Substitutions in a minibinder against a bacterial Rrf2 family transcriptional regulator

The target was a bacterial Rrf2 family transcriptional regulator.

Target sequence: MMAKLVKFSESASLGIHAMIVLASRHGQLVPLKEIASALSASEAHLSKVLQRLHKSELLKATRGPLGGYALTREPKEISLLEVYQAIEGPLHPRSCLFSMPVCTGMACELGAFVGDLEERLRDKLANTTLADLVQG

Starting binder sequence: GSTKKEKKRKLIIELIDLAVELVEAFEKRVEKNGEPSEEDEEDVYEVLKDLHALVLIFIFSEELNN

This is the structural model for those sequences.
């Protein structure tokens, strides 16, 4: 399987949704159960995703019965690209969308478009912050 | 407020435009190279799923803030 520039797995989608919930309640500790309830998500899956986000220092965790999660930075300082990469890892360039490493003529036309598409998607993720997605 | 809604709407439209461009590029490749492989169709489908996931994220942000 070739590396993908943008792949929105269930984990990536869940992580971005979770960060939006935390951004909407910025300044509060939000317990796992409350985030899971807001997203109608499995606590087990959400816990794994939140651990990745915590490892990337995008959120902080406070343990214990009064604990929860909160953003480590202001929502305007956190891009969707950062959240995506925390879950899926760094984006890697692809020469072609399909498994055709040697481009010729018209075959390279689709490869060039895929590269352009990947760049445009990367730019959208980088230029969209959590603040853009929550009420101001 | 309304500026953020306009930015989200613009982002959704741009994602839809990218999806259309992808389908058109794929169709053009099929016209010139013949029937696509199963792998080619799966790759296009995966990109479309990713674009759709982004649209759903932007819609969710509207629902959460309302």
């Amino acid at each position: 399987m070739m590396a993908k520039l943008v792949k929105f797995s269930e984990s990536a989608s869940l992580g971005i949704h979770a960060m939006i919930v935390l951004a909407s309640r910025h300044g509060q500790l939000v317990p796992l159960k409350e985030i899971a309830s807001a997203l109608s998500a499995s606590e087990a899956h959400l816990s794994k995703v939140l651990q990745r986000l915590h490892k990337s220092e995008l959120l902080k965790a406070t343990r214990g019965p009064l604990g929860g999660y909160a953003l480590t930075r202001e929502p305007k300082e956190i891009s969707l690209l950062e959240v995506y990469q925390a879950i899926e890892g760094p984006l890697h360039p692809r020469s072609c969308l399909f498994s055709m490493p040697v481009c010729t003529g018209m075959a390279c036309e689709l490869g060039a478009f895929v590269g352009d598409l990947e760049e445009r998607l990367r730019d959208k993720l980088a230029n969209t912050t959590l603040a853009d997605l929550v009420q101001g | 407020g309304s500026t953020k809604k306009e930015k989200k709407r613009k982002l959704i439209i741009e994602l839809i435009d990218l999806a259309v461009e992808l389908v058109e590029a794929f169709e053009k490749r099929v016209e010139k190279n013949g029937e696509p492989s199963e792998e080619d169709e799966e790759d296009v489908y995966e990109v479309l799923k990713d674009l759709h996931a982004l649209v759903l994220i932007f819609i969710f942000s509207e629902e959460l803030n309302n």

All structures and binding effects described here were computed, and only experiments could confirm them.

1. The starting binder, the first template, received V44P and F60I in its second helix. Val44 had rested against target Phe98, and Phe60 against target His17, Ile20, Val21 and Leu39. Predicted affinity fell sharply, and the variant was discarded. No reliable complex was obtained. Proline may have disrupted the helix, or isoleucine may have covered less surface than the ring, but the two effects were not separated.

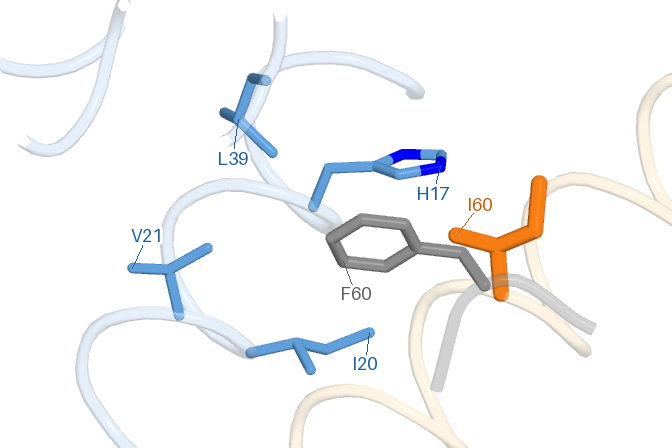
F60I overlaid on the template's pose, with the old side chain in gray, the new one in orange, and target His17, Ile20, Val21 and Leu39 in blue. In every panel, a dashed line is a polar contact in that particular model; the text follows the consensus of the predictions, so the two can differ.

2. E14Q and R29S altered the first helix, where Glu14 had formed a salt bridge with target Lys124 and Arg29 had contacted target Phe98, Met100 and Leu110. The pair made little difference to predicted binding and was not kept. Gln14 hydrogen-bonded to Lys124, while Ser29 reached only Leu110. A neutral polar group apparently could stand in for the charge at position 14.

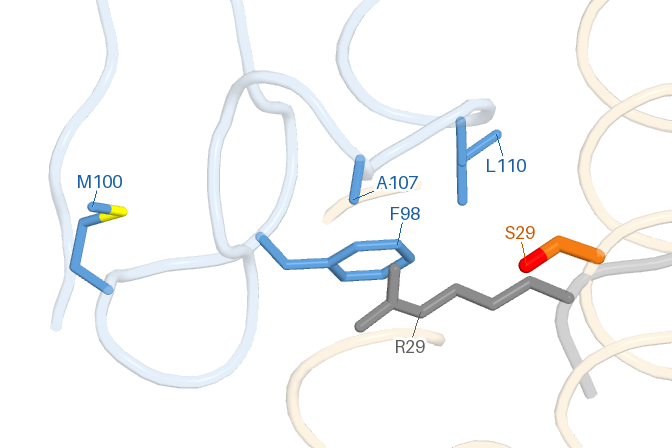
R29S with target Phe98, Met100, Ala107 and Leu110.

3. A53Y was combined with N65M. Ala53 had lain against target Phe8, while Asn65, near the binder's C-terminus, had touched target Val134 and Gln135 and hydrogen-bonded to the backbone of Leu133 and Gln135. Compared with the template, this variant showed a predicted loss of affinity and was dropped. Its placement was uncertain. Tyrosine may have crowded Phe8, and methionine could not reproduce the amide's hydrogen bonds.

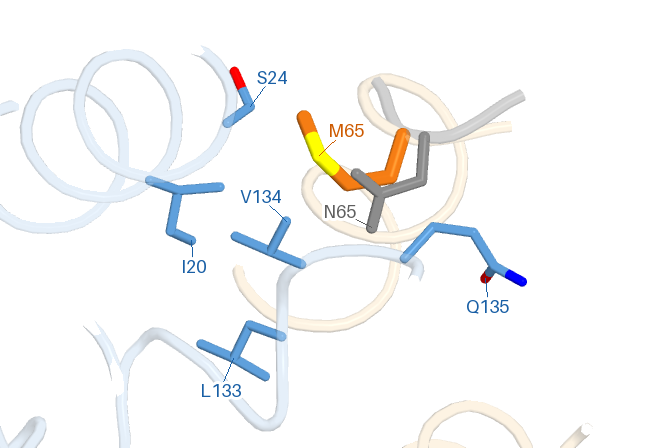
N65M with target Ile20, Ser24, Leu133, Val134 and Gln135.

4. D40N replaced a second-helix aspartate that had contacted target Phe98, and N65S shortened the residue hydrogen-bonded to the target's C-terminal backbone. Together they were expected to leave binding much as it was, so the template stood. Asn40 still met Phe98, whereas Ser65 only grazed target Leu133, Val134 and Gln135. The Asn65 hydrogen bonds therefore seemed dispensable in this combination.

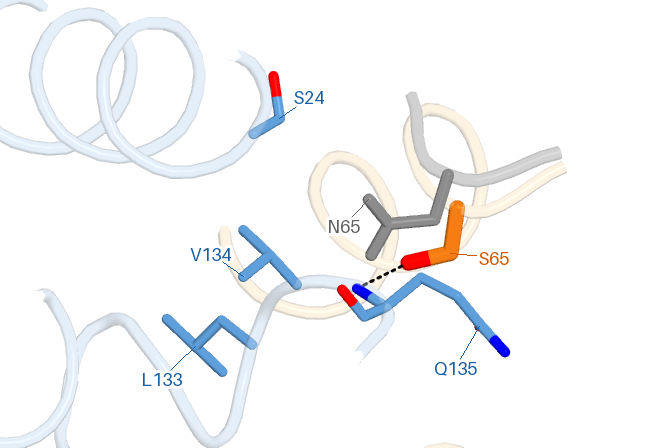
N65S with target Ser24, Leu133, Val134 and Gln135.

5. L11R, D40N and I57P were introduced together. Leu11 had only brushed target Thr128, Asp40 had touched target Phe98, and Ile57 had sat against target Phe8, Ile16 and His17. Predicted affinity went down, and none was retained. The binder could not be placed with confidence. Since variant 4 had tolerated D40N, suspicion fell on the other two, particularly a proline interrupting the second helix's backbone hydrogen bonding.

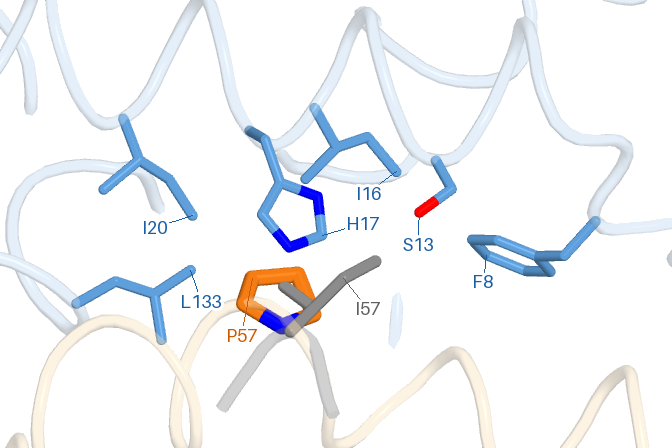
I57P overlaid on the template's pose, with target Phe8, Ser13, Ile16, His17, Ile20 and Leu133.

6. L18M and A25F changed the target-facing side of the first helix. Leu18 had contacted target Leu117, Arg120, Leu121 and Lys124, and Ala25 only target Phe113. The pair was predicted to improve binding, and this variant became the template. Met18 kept those neighbors except Lys124, while Phe25 extended across Glu109, Leu110 and Phe113. Binder Arg29 exchanged Leu110 for target Met106, which binder Asn33 also reached, and binder Asp43 formed a salt bridge with target Arg94. The ring plausibly covered hydrophobic surface that alanine had left open, although neither substitution was tested alone.

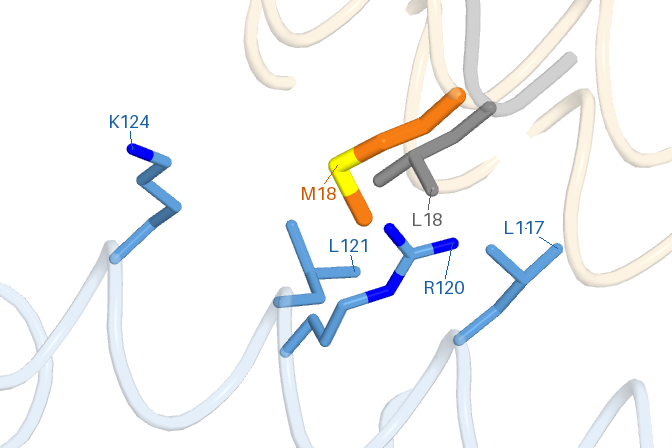
L18M with target Leu117, Arg120, Leu121 and Lys124.

7. The next variant carried E14W, D40W and I57V. In the new template, Glu14 paired with target Lys124, Asp40 touched target Leu110, and Ile57 lay against target Phe8, Ile16 and His17. Relative to that template, the variant showed a large loss of predicted affinity and was rejected. The modelled binding mode was unreliable. The tryptophans may have been hard to accommodate, and valine may have underfilled the space occupied by Ile57.

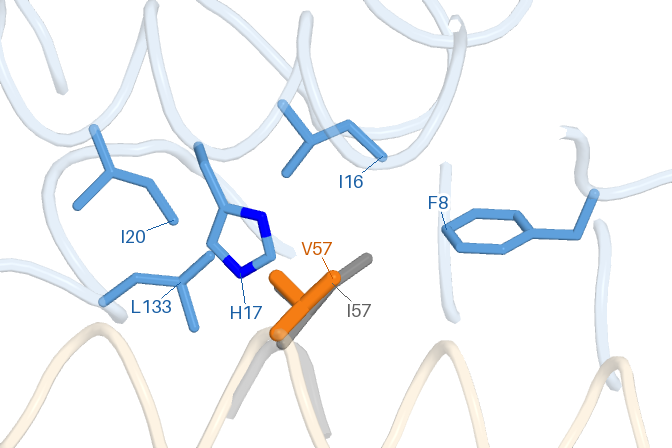
I57V with target Phe8, Ile16, His17, Ile20 and Leu133.

8. L54R replaced a second-helix leucine that had nestled among target Phe8, Leu121 and Leu125. It was expected to weaken binding severely and was not adopted. No credible complex emerged. Because this was a single substitution, the loss could be assigned to position 54, most likely reflecting the cost of burying a charge among nonpolar side chains.

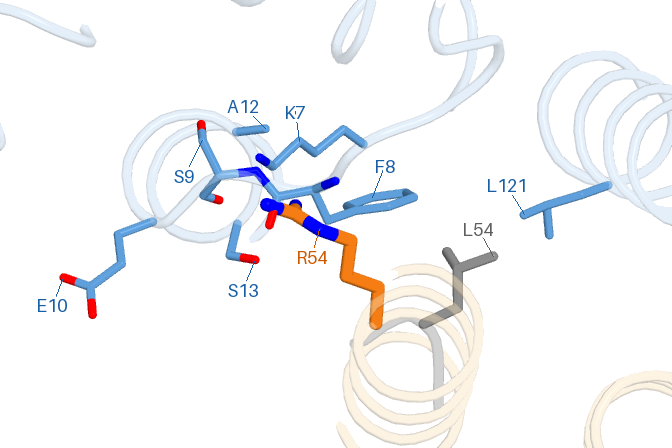
L54R overlaid on the template's pose, with target Lys7, Phe8, Ser9, Glu10, Ala12, Ser13 and Leu121.

9. L11I, E14K and L15E were clustered in the first helix. Leu11 had lightly touched target Lys124 and Thr128, Glu14 had paired with Lys124, and Leu15 had skirted target Leu121. Predicted affinity dropped steeply, leaving the template in place. The binder's position was poorly defined. Lys14 might have repelled Lys124, and Glu15 would have put a charge near hydrophobic surface, but either explanation remained tentative.

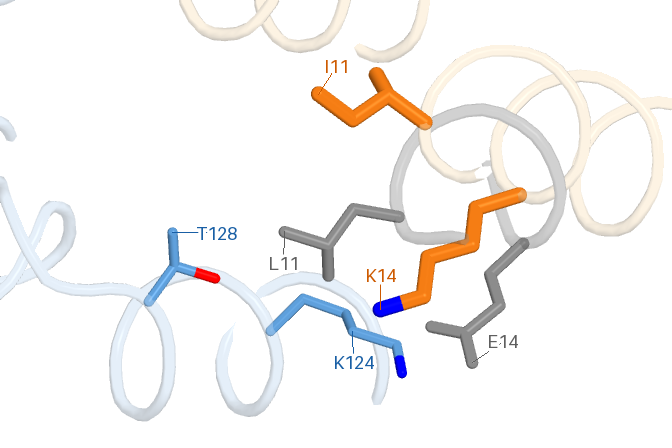
E14K and L11I overlaid on the template's pose, with target Lys124 and Thr128.

10. S61V was made late in the second helix, where Ser61 had rested on target Leu133. It was predicted to impair binding and was set aside. Val61 kept that contact and added target Ile20. Farther away, binder Val47 lost target Val114, and binder Asp50 no longer lay near the like-charged target Glu118. The branched side chain may have been too bulky for this position and shifted the helix.

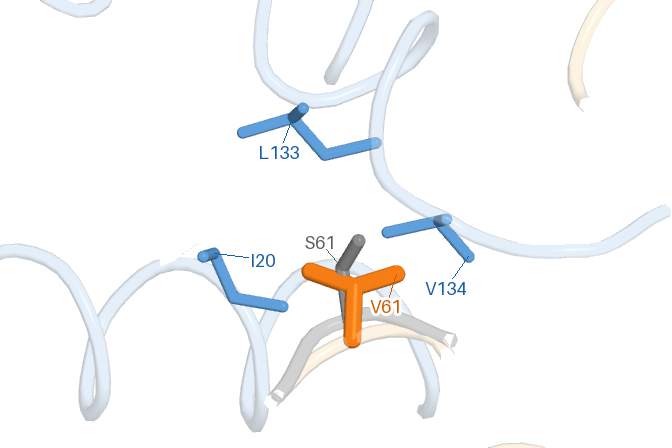
S61V with target Ile20, Leu133 and Val134.

11. G1Q and S61I changed the N-terminal glycine, which had no persistent target contact, and the serine beside target Leu133. Against the template, the variant showed reduced predicted affinity and was not carried forward. Gln1 likewise stayed clear of the target, while Ile61 touched Ile20 and Leu133, as valine had. The parallel suggested that branched hydrophobic residues suited position 61 poorly despite their added contact.

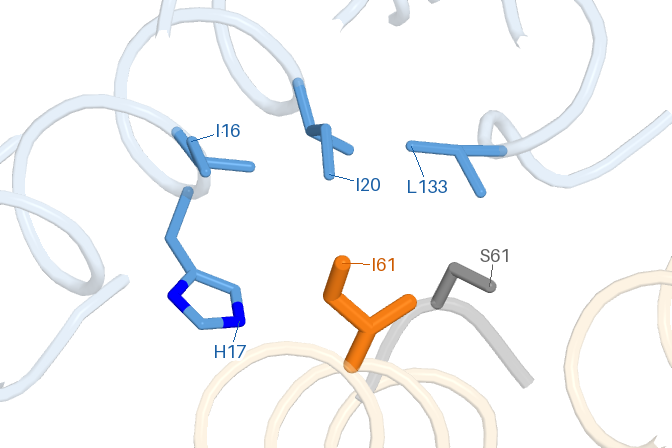
S61I with target Ile16, His17, Ile20 and Leu133.

12. F26Y added a hydroxyl to a first-helix ring that had leaned on target Leu110. It was expected to leave binding essentially unchanged, and phenylalanine was kept. Tyr26 made only a glancing contact with target Met106, suggesting that this ring's contact with Leu110 contributed little.

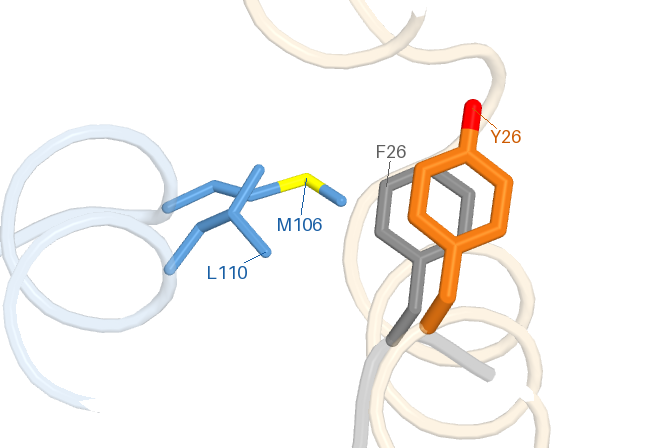
F26Y with target Met106 and Leu110.

13. F60H was paired with N65M. Phe60 had covered target His17, Ile20, Val21 and Leu39, and Asn65 had hydrogen-bonded to the backbone of target Leu133 and Gln135. Predicted affinity decreased, and both were discarded. His60 retained only a faint contact with His17, while Met65 lay against target Ile20, Ser24 and Gln135 without those hydrogen bonds. Binder Asn33 also lost target Met106. Because variant 4 had tolerated losing the Asn65 bonds, the smaller, more polar ring at position 60 seemed the likelier cause, though it was not isolated.

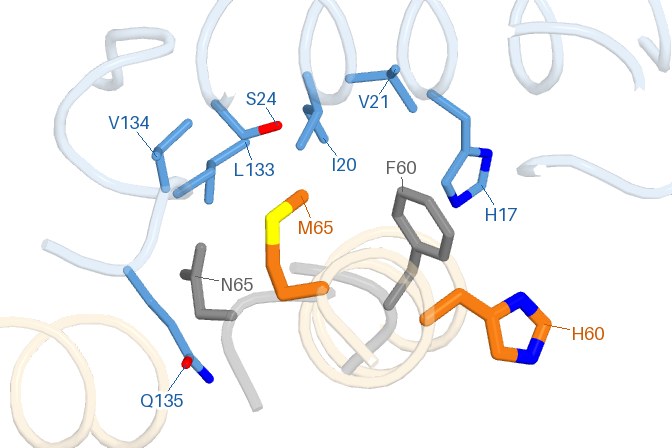
N65M and F60H with target His17, Ile20, Val21, Ser24, Leu133, Val134 and Gln135.

14. E14Y replaced the glutamate that had formed a salt bridge with target Lys124. It had no appreciable effect on computed binding, and the template was retained. Tyr14 lay along Lys124 and hydrogen-bonded to target Arg120. Elsewhere, binder Glu46 gained a salt bridge with target Lys4, while binder Asp43 lost its own with target Arg94. These exchanges may have balanced, and the charge at position 14 again appeared replaceable.

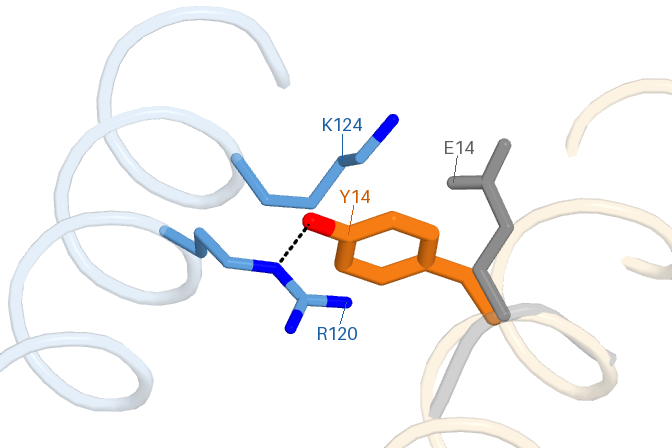
E14Y with target Arg120 and Lys124.

15. N33Y was placed at the end of the first helix, where Asn33 had touched target Met106. Compared with the template, this variant showed a predicted gain in affinity and replaced it. Tyr33 spread over target Gly105, Met106 and Glu109 and hydrogen-bonded to Glu109, which also formed a salt bridge with binder Lys32. Tyrosine's combination of a broad ring and a polar tip likely suited this mixed surface, outweighing lost contacts between binder Asp43 and target Arg94 and between binder Leu54 and target Leu121.

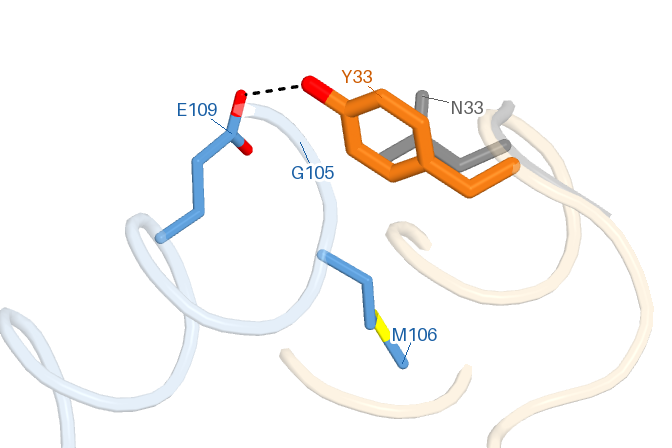
N33Y with target Gly105, Met106 and Glu109.

16. K8R and R29L lay toward opposite ends of the first helix. Lys8 had touched target Leu133 and hydrogen-bonded to its backbone, while Arg29 had contacted target Met106 and formed a salt bridge with target Glu109. The pair was expected to improve binding and entered the template. Arg8 contacted target Asp132 and Leu133, now bonding to the Asp132 backbone, and Leu29 lay against Met106, Glu109 and Leu110. Binder Pro36 reached Met106 and binder Ser61 bonded to the Leu133 backbone, although binder Phe25 lost Leu110. Nonpolar packing may have more than repaid the lost salt bridge, but Arg8 could also have contributed.

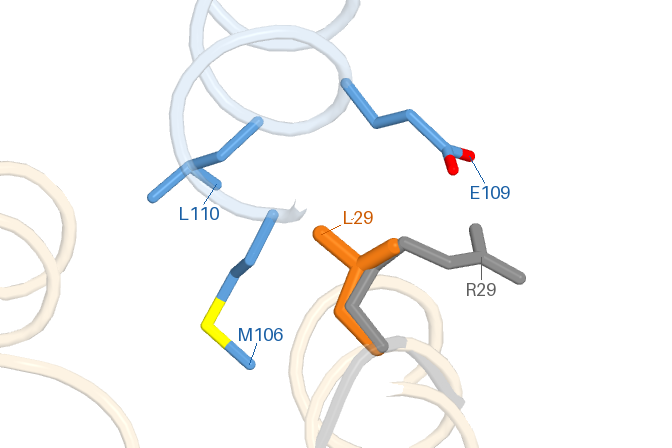
R29L with target Met106, Glu109 and Leu110.

17. D43L, D50V and L54F ran along the second helix. Asp43 had scarcely reached target Lys4, Asp50 had touched target Phe8 and hydrogen-bonded to its backbone, and Leu54 now contacted only Phe8. Predicted affinity rose, and all three were kept. Leu43 met target Leu5, Leu110 and Val114, Val50 met target Val6, Lys7 and Phe8, and Phe54 fitted among target Phe8, Ile16, Leu121 and Leu125. Binder Leu11 settled onto target Thr128, while binder Leu51 lost Leu121. Removing charges from a largely nonpolar face and filling it more completely probably helped, although the individual contributions were unresolved.

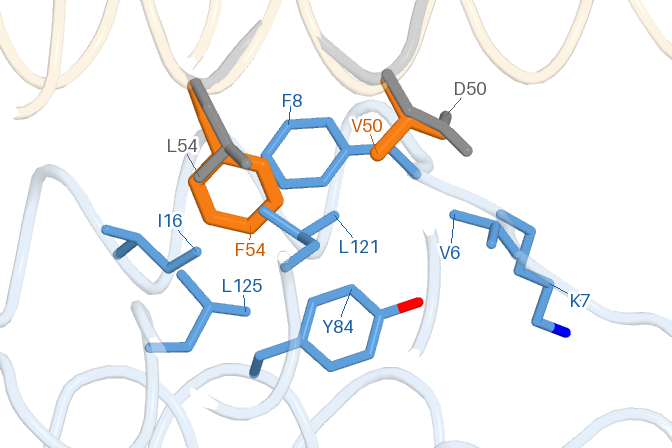
L54F and D50V with target Val6, Lys7, Phe8, Ile16, Tyr84, Leu121 and Leu125.

Variant 17 was the best design overall, carrying K8R, L18M, A25F, R29L, N33Y, D43L, D50V and L54F. Its predicted binding was far better than that of the starting binder, and its interface was modelled with confidence.

Final binder sequence: GSTKKEKRRKLIIELIDMAVELVEFFEKLVEKYGEPSEEDEELVYEVLKVLHAFVLIFIFSEELNN

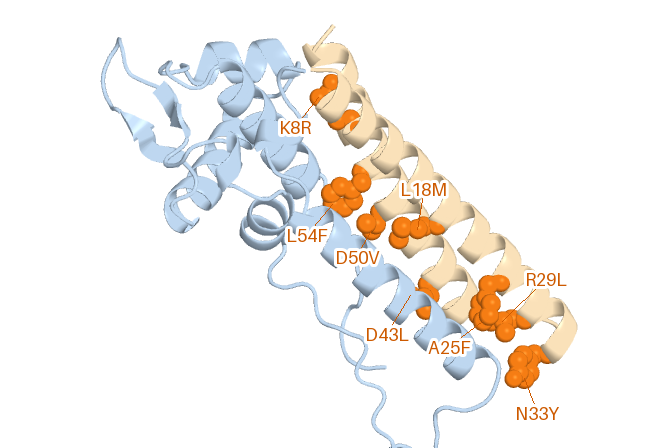
The final complex, with the target in pale blue, the binder in pale orange, and side chains that differ from the start as orange spheres.

Overall, the predictions favored a broad hydrophobic face on both binder helices. On the second helix, this meant phenylalanine at 54 among target Phe8, Ile16, Leu121 and Leu125, aliphatic residues at 43 and 50, and retention of Ile57 and Phe60 against the target helix bearing Ile16 to Val21. On the first, it meant Met18 beside target Leu117 and Leu121, Phe25 against target Phe113, and Leu29 and Tyr33 over target Met106 and Glu109. Most of these preferences came from combined substitutions, with only Tyr33 showing a predicted gain alone.

Polar residues suited the margins, where binder Arg8 and Ser61 bonded to the backbone of target Asp132 and Leu133, respectively, and position 14 accepted glutamate, glutamine or tyrosine beside target Lys124. The predictions argued most directly against arginine at 54 and branched hydrophobic residues at 61. Less certainly, they disfavored helical prolines, smaller residues at 57 or 60, bulk at 53, and lysine at 14 combined with glutamate at 15.